# Tuning a minibinder against a yeast ubiquitin-like domain-containing protein

The starting design is a 79-residue minibinder that lays two helices against a ubiquitin-like domain-containing protein from Saccharomycetales. All structures and binding effects here are computed, and none has been measured.

Target: MHFNVKTVDGKLFALAANGTDSIRGVKQSITESSHIPVAMQRLVYGGAVLEDTSSVEECEITDGAIVNLVLRLRGGGPAKKRCSFKSCSSTPLRIVGDCSFCDGHFCAKHRLLEEHKCTGLQDCKQQLHERNALKLQQEQTVASKV

Starting binder: SNNRRIIEEDIDEIEEDYYELKEIVKKGLMSPRELMILIIMQLQHIQFLYPLMSKKQKRRALKLRDKLQELFEILERMQ

Modelled complex:
């Protein structure tokens, strides 16, 4: 069967599914086409929030149905239990608490690289130092040619 | 029902996210434009779930909607 997913901006896109497919499988298909993580997806149809373990037919989704997709700000699996900084028991910030350098999850006190003593910071500083040294060497070469 | 428990979890998450967004605005950790998009997502989340909410949940949701709208207006003035 085919049904439509309506996004928050009003766009529709069609999905092919079997009645025996799980709602989690439907969310996986949405991820493959939209790059929206499964954890961010909330599907609403027929006066109900659709549970991941339910089948398409159990949710009474019919051919040509419109299923609403609502996005959560909380992506990526179960809630993080606590800040990744050693000996910190605070709750991580959910929107801006993730560090792209070390992949840690940090509270407001440990959000910044220096505040959590980022393990990825040394690698980033080394790469910047190598890049800056090369750039400065190139600039000195150009200046001597004047 | 399953709806009410799931919706209660979502309302709790929206409330926690509101206080985080408020701190992000106060500390200038993200651009006003990006923050306004996140607030719109939260308002849409409330709007879509609202018909499924209990009376008590609707009251909580309307208070959160008002708080989110106020934060959105503050950000508009920063533009």
């Amino acid at each position: 069967m085919h049904f439509n997913v309506k996004t928050v901006d009003g766009k529709l896109f069609a999905l092919a599914a079997n009645g025996t497919d799980s709602i989690r499988g439907v969310k996986q298909s949405i991820t493959e086409s939209s790059h929206i993580p499964v954890a961010m997806q909330r599907l609403v149809y027929g006066g109900a929030v659709l549970e991941d373990t339910s089948s398409v037919e159990e949710c009474e989704i019919t051919d040509g149905a419109i299923v609403n997709l609502v996005l959560r700000l909380r992506g990526g699996g179960p809630a993080k239990k606590r800040c990744s900084f050693k000996s910190c028991s605070s709750t991580p910030l959910r929107i801006v608490g993730d560090c792209s350098f070390c992949d840690g999850h940090f509270c407001a006190k440990h959000r910044l690289l220096e505040e959590h003593k980022c393990t990825g910071l040394q690698d980033c500083k080394q790469q910047l130092h190598e890049r800056n040294a090369l750039k400065l060497q190139q600039e000195q070469t150009v200046a001597s040619k004047v | 029902s399953n709806n009410r428990r799931i919706i209660e979890e979502d309302i709790d998450e929206i409330e926690e996210d509101y206080y985080e967004l408020k701190e992000i605005v106060k500390k200038g950790l993200m651009s006003p434009r990006e923050l306004m998009i996140l607030i719109i997502m939260q308002l849409q989340h409330i709007q879509f779930l609202y018909p499924l909410m209990s009376k008590k949940q609707k009251r909580r949701a309307l208070k959160l909607r008002d708080k989110l709208q106020e934060l959105f207006e503050i950000l508009e003035r920063m533009q």

Helix 1 presents acidic side chains to the target's Arg42, Arg72, Arg74 and Arg94. Helix 2 covers a largely hydrophobic target surface around Val8, Val70, Leu71 and Leu73. Every swap is in the binder and is made on the current lead, meaning the best design so far, initially this one.

## p.Glu20Gln/p.His45Asn

Glu20 in helix 1 hydrogen-bonds to the target backbone at Arg94, Ile95 and Val96. His45 in helix 2 rests against target Val70 and Arg72. When you put these swaps in, predicted affinity falls. No reliable pose emerges, though neutral glutamine may hold that backbone less well than a carboxylate.

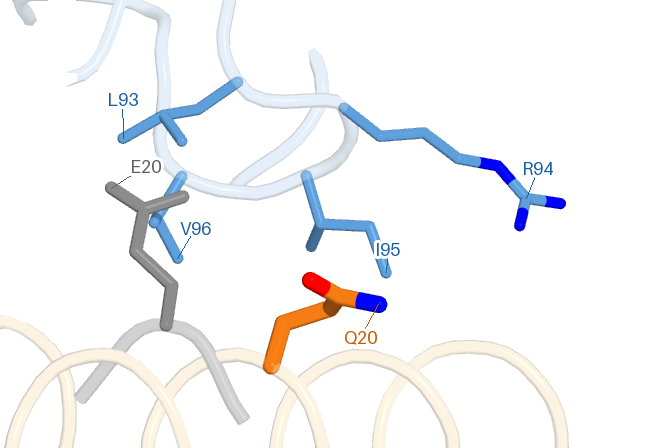
The p.Glu20Gln swap, old side chain gray and new orange, with target Leu93, Arg94, Ile95 and Val96 in blue. Each close-up shows one of several predicted models, with close polar atoms joined by dashes; a bond that most other predictions lack is treated as absent in the text.

## p.Asp17Lys/p.Glu23Asp

In helix 1, Asp17 lies against target Leu73 and Ile95, while Glu23 grazes target Ala108. With the binder modified this way, its computed affinity drops. Placement is uncertain, but nearby target arginines could repel the lysine.

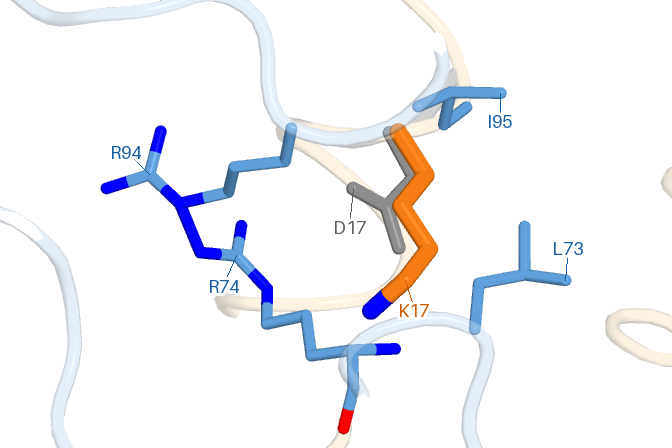
The p.Asp17Lys swap, overlaid on the earlier pose, near target Leu73, Arg74, Arg94 and Ile95.

## p.Ile7Ala/p.Glu13Val/p.Glu20Leu

Along helix 1, Ile7 brushes target Val49, Glu13 forms salt bridges with target Arg72 and Arg74, and Glu20 holds the target backbone. These swaps are likely detrimental to binding relative to the current lead. The new contacts are unresolved, but valine and leucine cannot reproduce the glutamates' polar bonds.

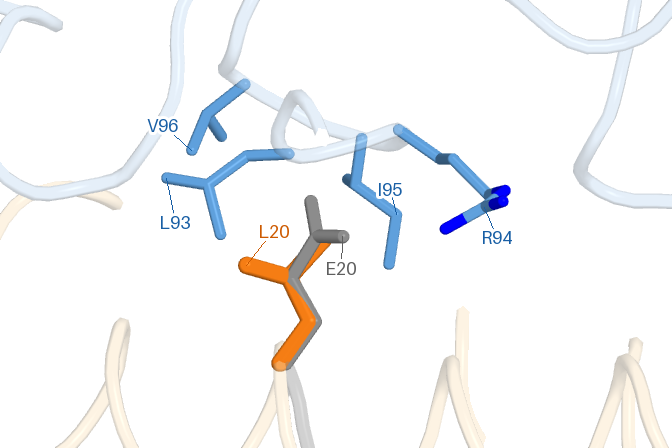
The p.Glu20Leu swap, overlaid on the earlier pose, beside target Leu93 through Val96.

## p.Glu13Leu/p.Leu52Glu

Glu13 pairs with target arginines, and Leu52 in helix 2 covers target Gly47 and Ala48. Carrying both swaps, the binder is impaired in predicted binding and has no dependable pose. Lost salt bridges or a charge on a nonpolar patch could be responsible.

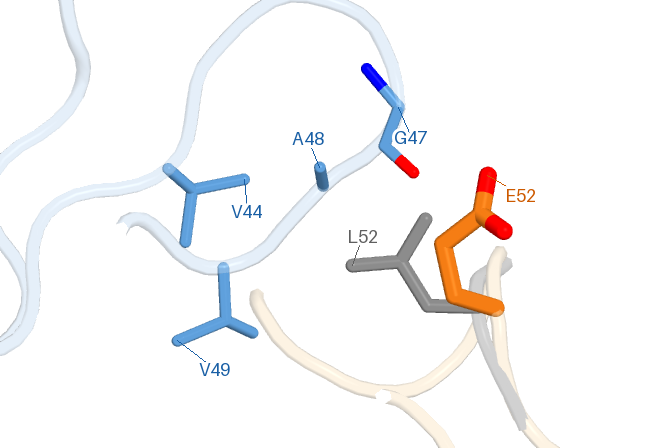
The p.Leu52Glu swap, overlaid on the earlier pose, near target Val44, Gly47, Ala48 and Val49.

## p.Asn3Asp/p.Glu13Lys

Asn3, early in helix 1, hydrogen-bonds to the backbone of target Gly47 and Val49, while Glu13 engages target Arg72 and Arg74. This form is predicted to perform worse than the current lead. It cannot be placed reliably, but reversing the charge at position 13 plausibly turns attraction into repulsion.

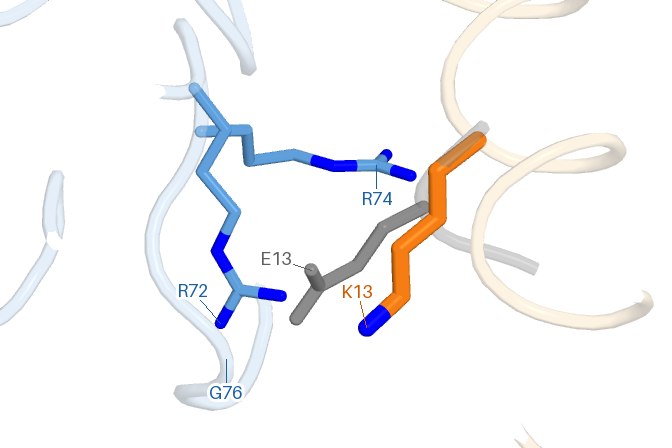
The p.Glu13Lys swap with target Arg72, Arg74 and Gly76.

## p.Asp17Gln/p.Leu21Trp/p.Met41Val

Asp17 and Leu21 in helix 1 both meet target Ile95, and Met41 in helix 2 touches target Leu71 and Leu73. When you make all three swaps, modelled affinity falls. Without a trustworthy pose, crowding by tryptophan and valine's shorter reach are only possibilities.

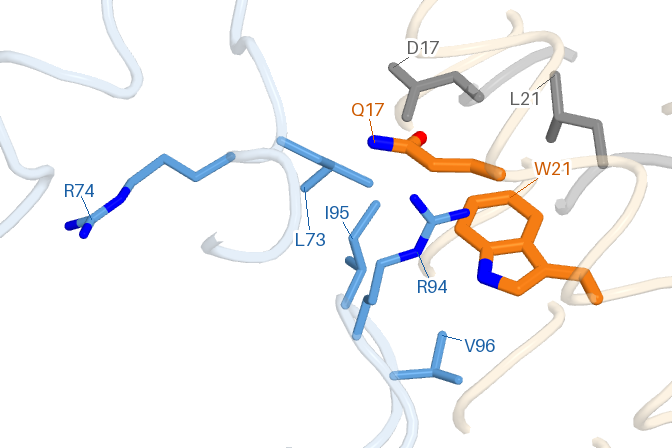
The p.Asp17Gln/p.Leu21Trp swaps near target Leu73, Arg74, Arg94 and Ile95.

## p.Leu21Phe/p.Leu38Ala

Leu21 contacts target Ile95, and Leu38 in helix 2 contacts target Leu73. Modified through these swaps, the binder holds about steady in predicted affinity, so the starting design remains the current lead.

Phe21 reaches both target residues, and Ala38 still touches Leu73. The larger ring may make up for the smaller alanine.

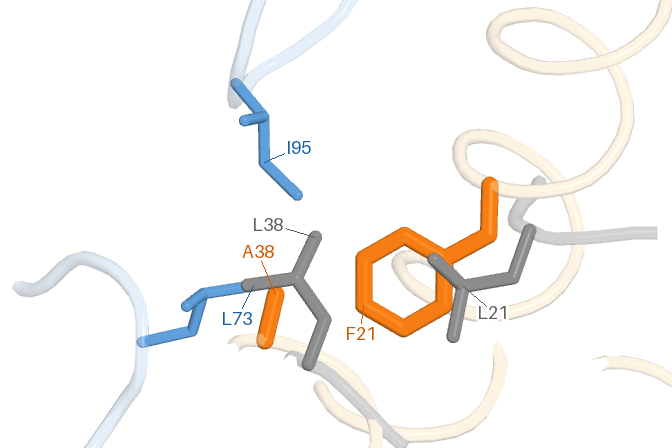
The p.Leu21Phe/p.Leu38Ala swaps with target Leu73 and Ile95.

## p.Glu13Arg/p.Asp17Glu/p.Glu23Lys

Glu13 bridges to target Arg72 and Arg74, Asp17 meets target Leu73 and Ile95, and Glu23 skims target Ala108. Relative to the current lead, this combination is expected to harm binding. The pose is unsettled, although added positive charge probably suits this arginine-rich surface poorly.

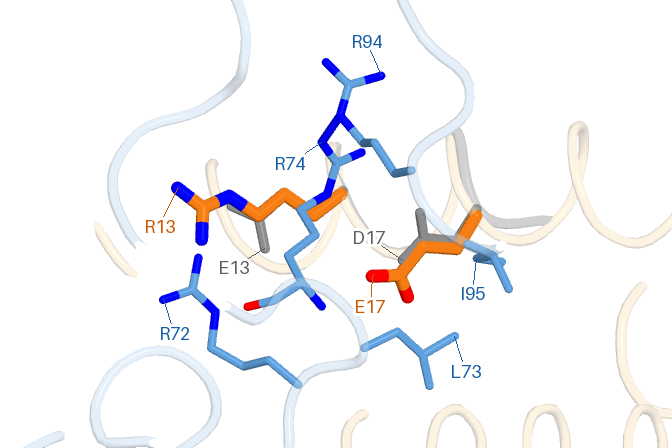
The p.Glu13Arg/p.Asp17Glu swaps, overlaid on the earlier pose, near target Arg72, Leu73, Arg74 and Arg94.

## p.Glu16Ile/p.Lys27Phe/p.Phe48Val

In helix 1, Glu16 forms a salt bridge with target Arg94, and Lys27 just reaches target Ala108. Phe48 in helix 2 sits on target Asn68 and Val70. Carrying these swaps, the binder is greatly improved in predicted binding and becomes the current lead.

Ile16 gives up the salt bridge, but Phe27 lies against target Ala108 and Lys109, and Val48 adds target Val44 to that position's contacts. Binder Leu29 and Met30 pick up target Ala108 and Val96, respectively. Broader hydrophobic packing probably helps, though no single swap can take the credit.

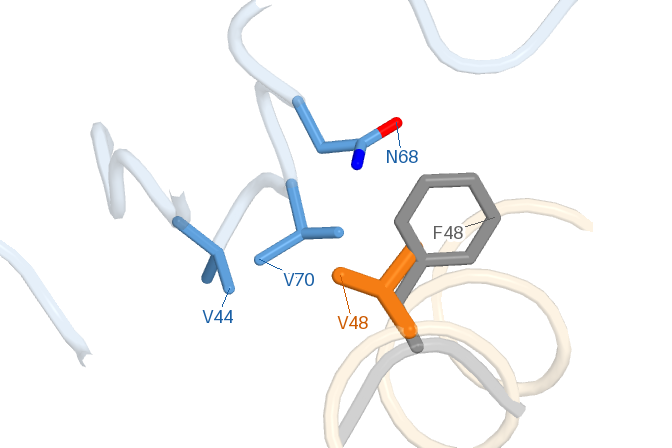
The p.Phe48Val swap with target Val44, Asn68 and Val70.

## p.Gln44Trp/p.Leu49Tyr

In helix 2, Gln44 touches target Val8, and Leu49 only brushes target Val44 and Val49. This form is predicted to perform better than the current lead, and it takes over.

Trp44 spreads across target Lys6, Thr7, Val8, Asn68 and Val70 and hydrogen-bonds to the backbone of target Leu69. Tyr49 settles onto target Val44 and Val49. The aromatic rings seem to cover strand surface that the smaller residues left open.

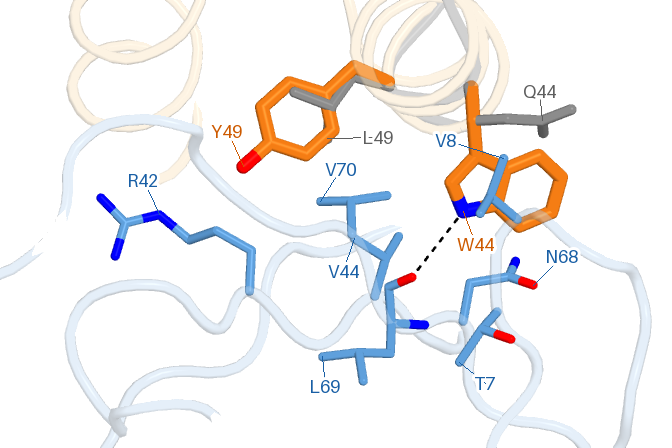
The p.Gln44Trp/p.Leu49Tyr swaps with target Val8, Val44, Asn68, Leu69 and Val70.

## p.Asp10Ser/p.Glu20Tyr/p.Glu23Lys

Asp10 in helix 1 pairs with target Arg42, Glu20 bonds to the backbone of target Arg94 and Ile95, and Glu23 grazes target Ala108. When you put these swaps in, predicted affinity falls sharply. No credible pose results, but removing these acids likely costs both the salt bridge and the backbone grip.

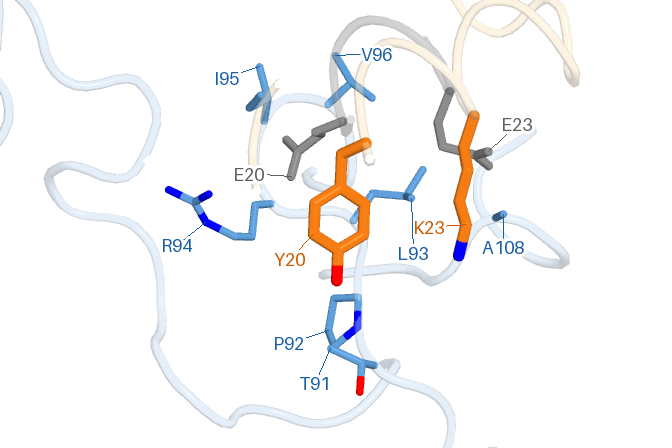
The p.Glu20Tyr/p.Glu23Lys swaps near target Leu93 through Val96 and Ala108.

## p.Ile24Val/p.His45Glu

Ile24 in helix 1 nestles against target Ile95 and Val96, and His45 sits on target Val70. With the binder altered this way, its computed affinity drops steeply.

Val24 keeps only a faint contact with target Val96. Glu45 stays on target Val70, while binder Trp44 loses that contact and binder Tyr49 loses target Val49. Thinner packing and a charge against a hydrophobic residue may both contribute.

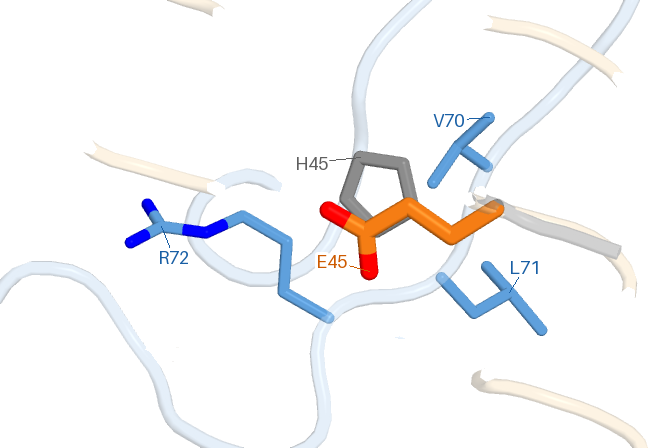
The p.His45Glu swap with target Val70, Leu71 and Arg72.

## p.Asp17Val/p.Met41Ile

In the current lead, Asp17 touches target Leu73 and forms a salt bridge with target Arg94. Met41 lies on target Leu71 and Leu73. These swaps are predicted to be detrimental to binding.

The pose shifts. Val17 meets target Leu73, Ile95 and Val96 but has no salt bridge, and Ile41 makes only glancing contacts. The added nonpolar contact apparently fails to repay those losses.

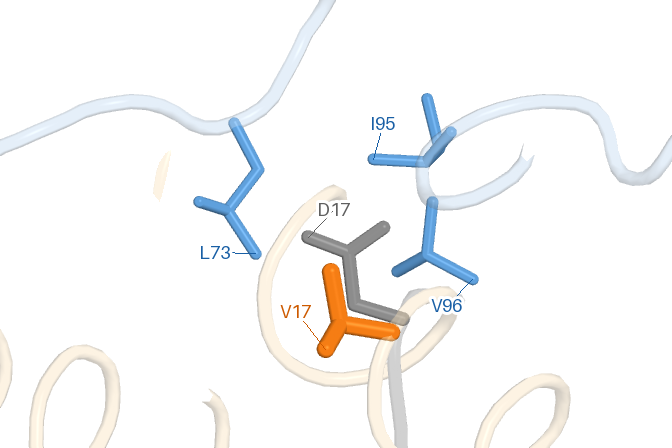
The p.Asp17Val swap, with the old binder overlaid on the new pose, near target Leu73, Ile95 and Val96.

## p.Asp17Asn/p.Leu38Thr

Asp17 and Leu38 both touch target Leu73, and Asp17 also pairs with target Arg94. Carrying these swaps, the binder is weaker in modelled binding than the current lead.

Both new residues keep the Leu73 contact, but Asn17 offers Arg94 a hydrogen bond in place of the salt bridge. The lost charge or threonine's polarity could explain the decline.

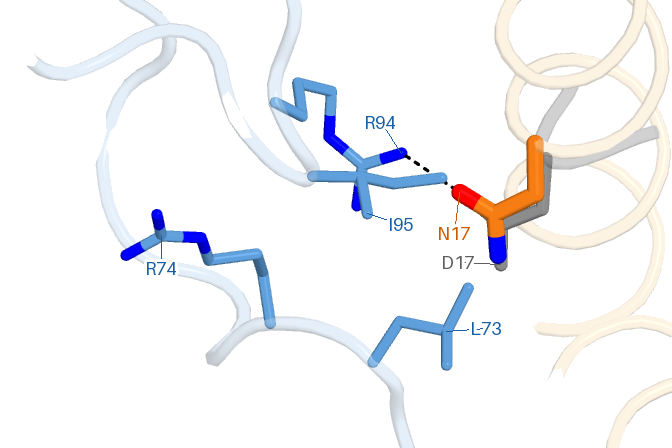
The p.Asp17Asn swap with target Leu73, Arg74, Arg94 and Ile95.

## p.Ile16Glu/p.Ile40Arg

Ile16 hardly reaches target Arg94, and Ile40 in helix 2 only skims target Val8. This form is predicted to outperform the current lead and replaces it.

The restored Glu16 now forms a salt bridge with target Arg74, while Arg40 remains marginal. Binder Asn2 also gains a hydrogen bond to target Glu51. The salt bridge is a plausible cause, though neither swap is tested alone.

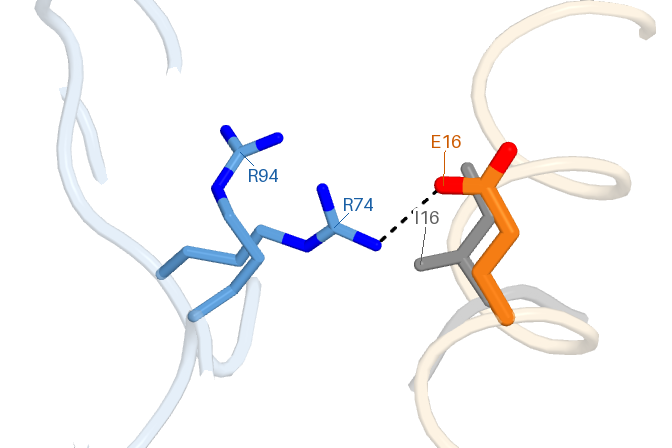
The p.Ile16Glu swap with target Arg74 and Arg94.

## p.Glu20Ser/p.Glu23Pro/p.Leu29Ala

Glu20 holds the backbone of target Arg94 and Ile95, and Glu23 brushes target Ala108. Leu29, in the binder's loop, rests on target Ala108, Arg111 and Leu112. When you introduce these swaps, predicted affinity falls far below that of the current lead.

The binder shifts, all three new residues make only faint contact, and position 20 loses its hydrogen bonds. The shorter side chains probably lack the reach, and proline may distort helix 1.

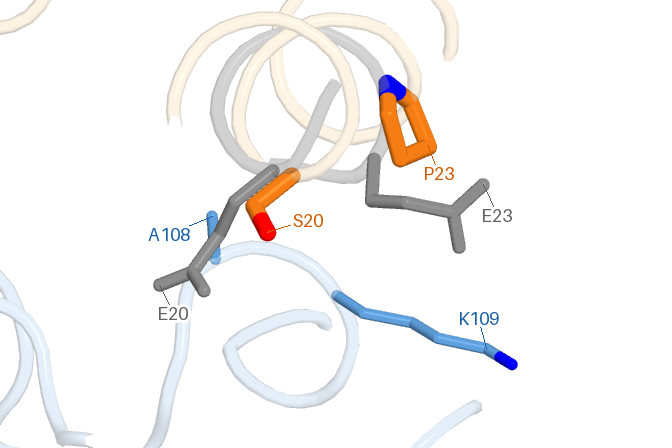
The p.Glu20Ser/p.Glu23Pro swaps, with the old binder overlaid on the new pose, near target Ala108 and Lys109.

## What this target wants

The best design differs from the start by p.Lys27Phe/p.Ile40Arg/p.Gln44Trp/p.Phe48Val/p.Leu49Tyr. It is predicted to bind far better, with a confidently modelled interface.

Its sequence: SNNRRIIEEDIDEIEEDYYELKEIVKFGLMSPRELMILIRMQLWHIQVYYPLMSKKQKRRALKLRDKLQELFEILERMQ

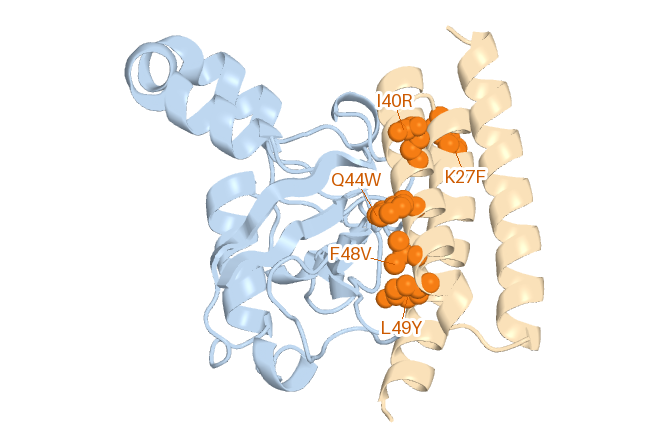
The whole final complex, target pale blue and binder pale orange, with side chains changed from the start as orange spheres.

Because the swaps come in groups, preferences at single positions are inferences. The predictions favor an acidic helix 1, with Asp10, Glu13, Glu16 and Asp17 facing target arginines and Glu20 holding the backbone of target Arg94 and Ile95. Further along, they favor substantial hydrophobic side chains at Ile24, Phe27 and Leu29 against the target's loops.

On helix 2, they favor aromatic Trp44 and Tyr49 with compact Val48 over the target's strands, while keeping Met41, His45 and Leu52. Binder positions 21 and 38 appear to tolerate a paired trade in size.

They disfavor designs that remove or reverse the charge at binder positions 10, 13, 17 or 20, put acids at 45 or 52, trim 24 or 29, or place a proline at 23 in helix 1.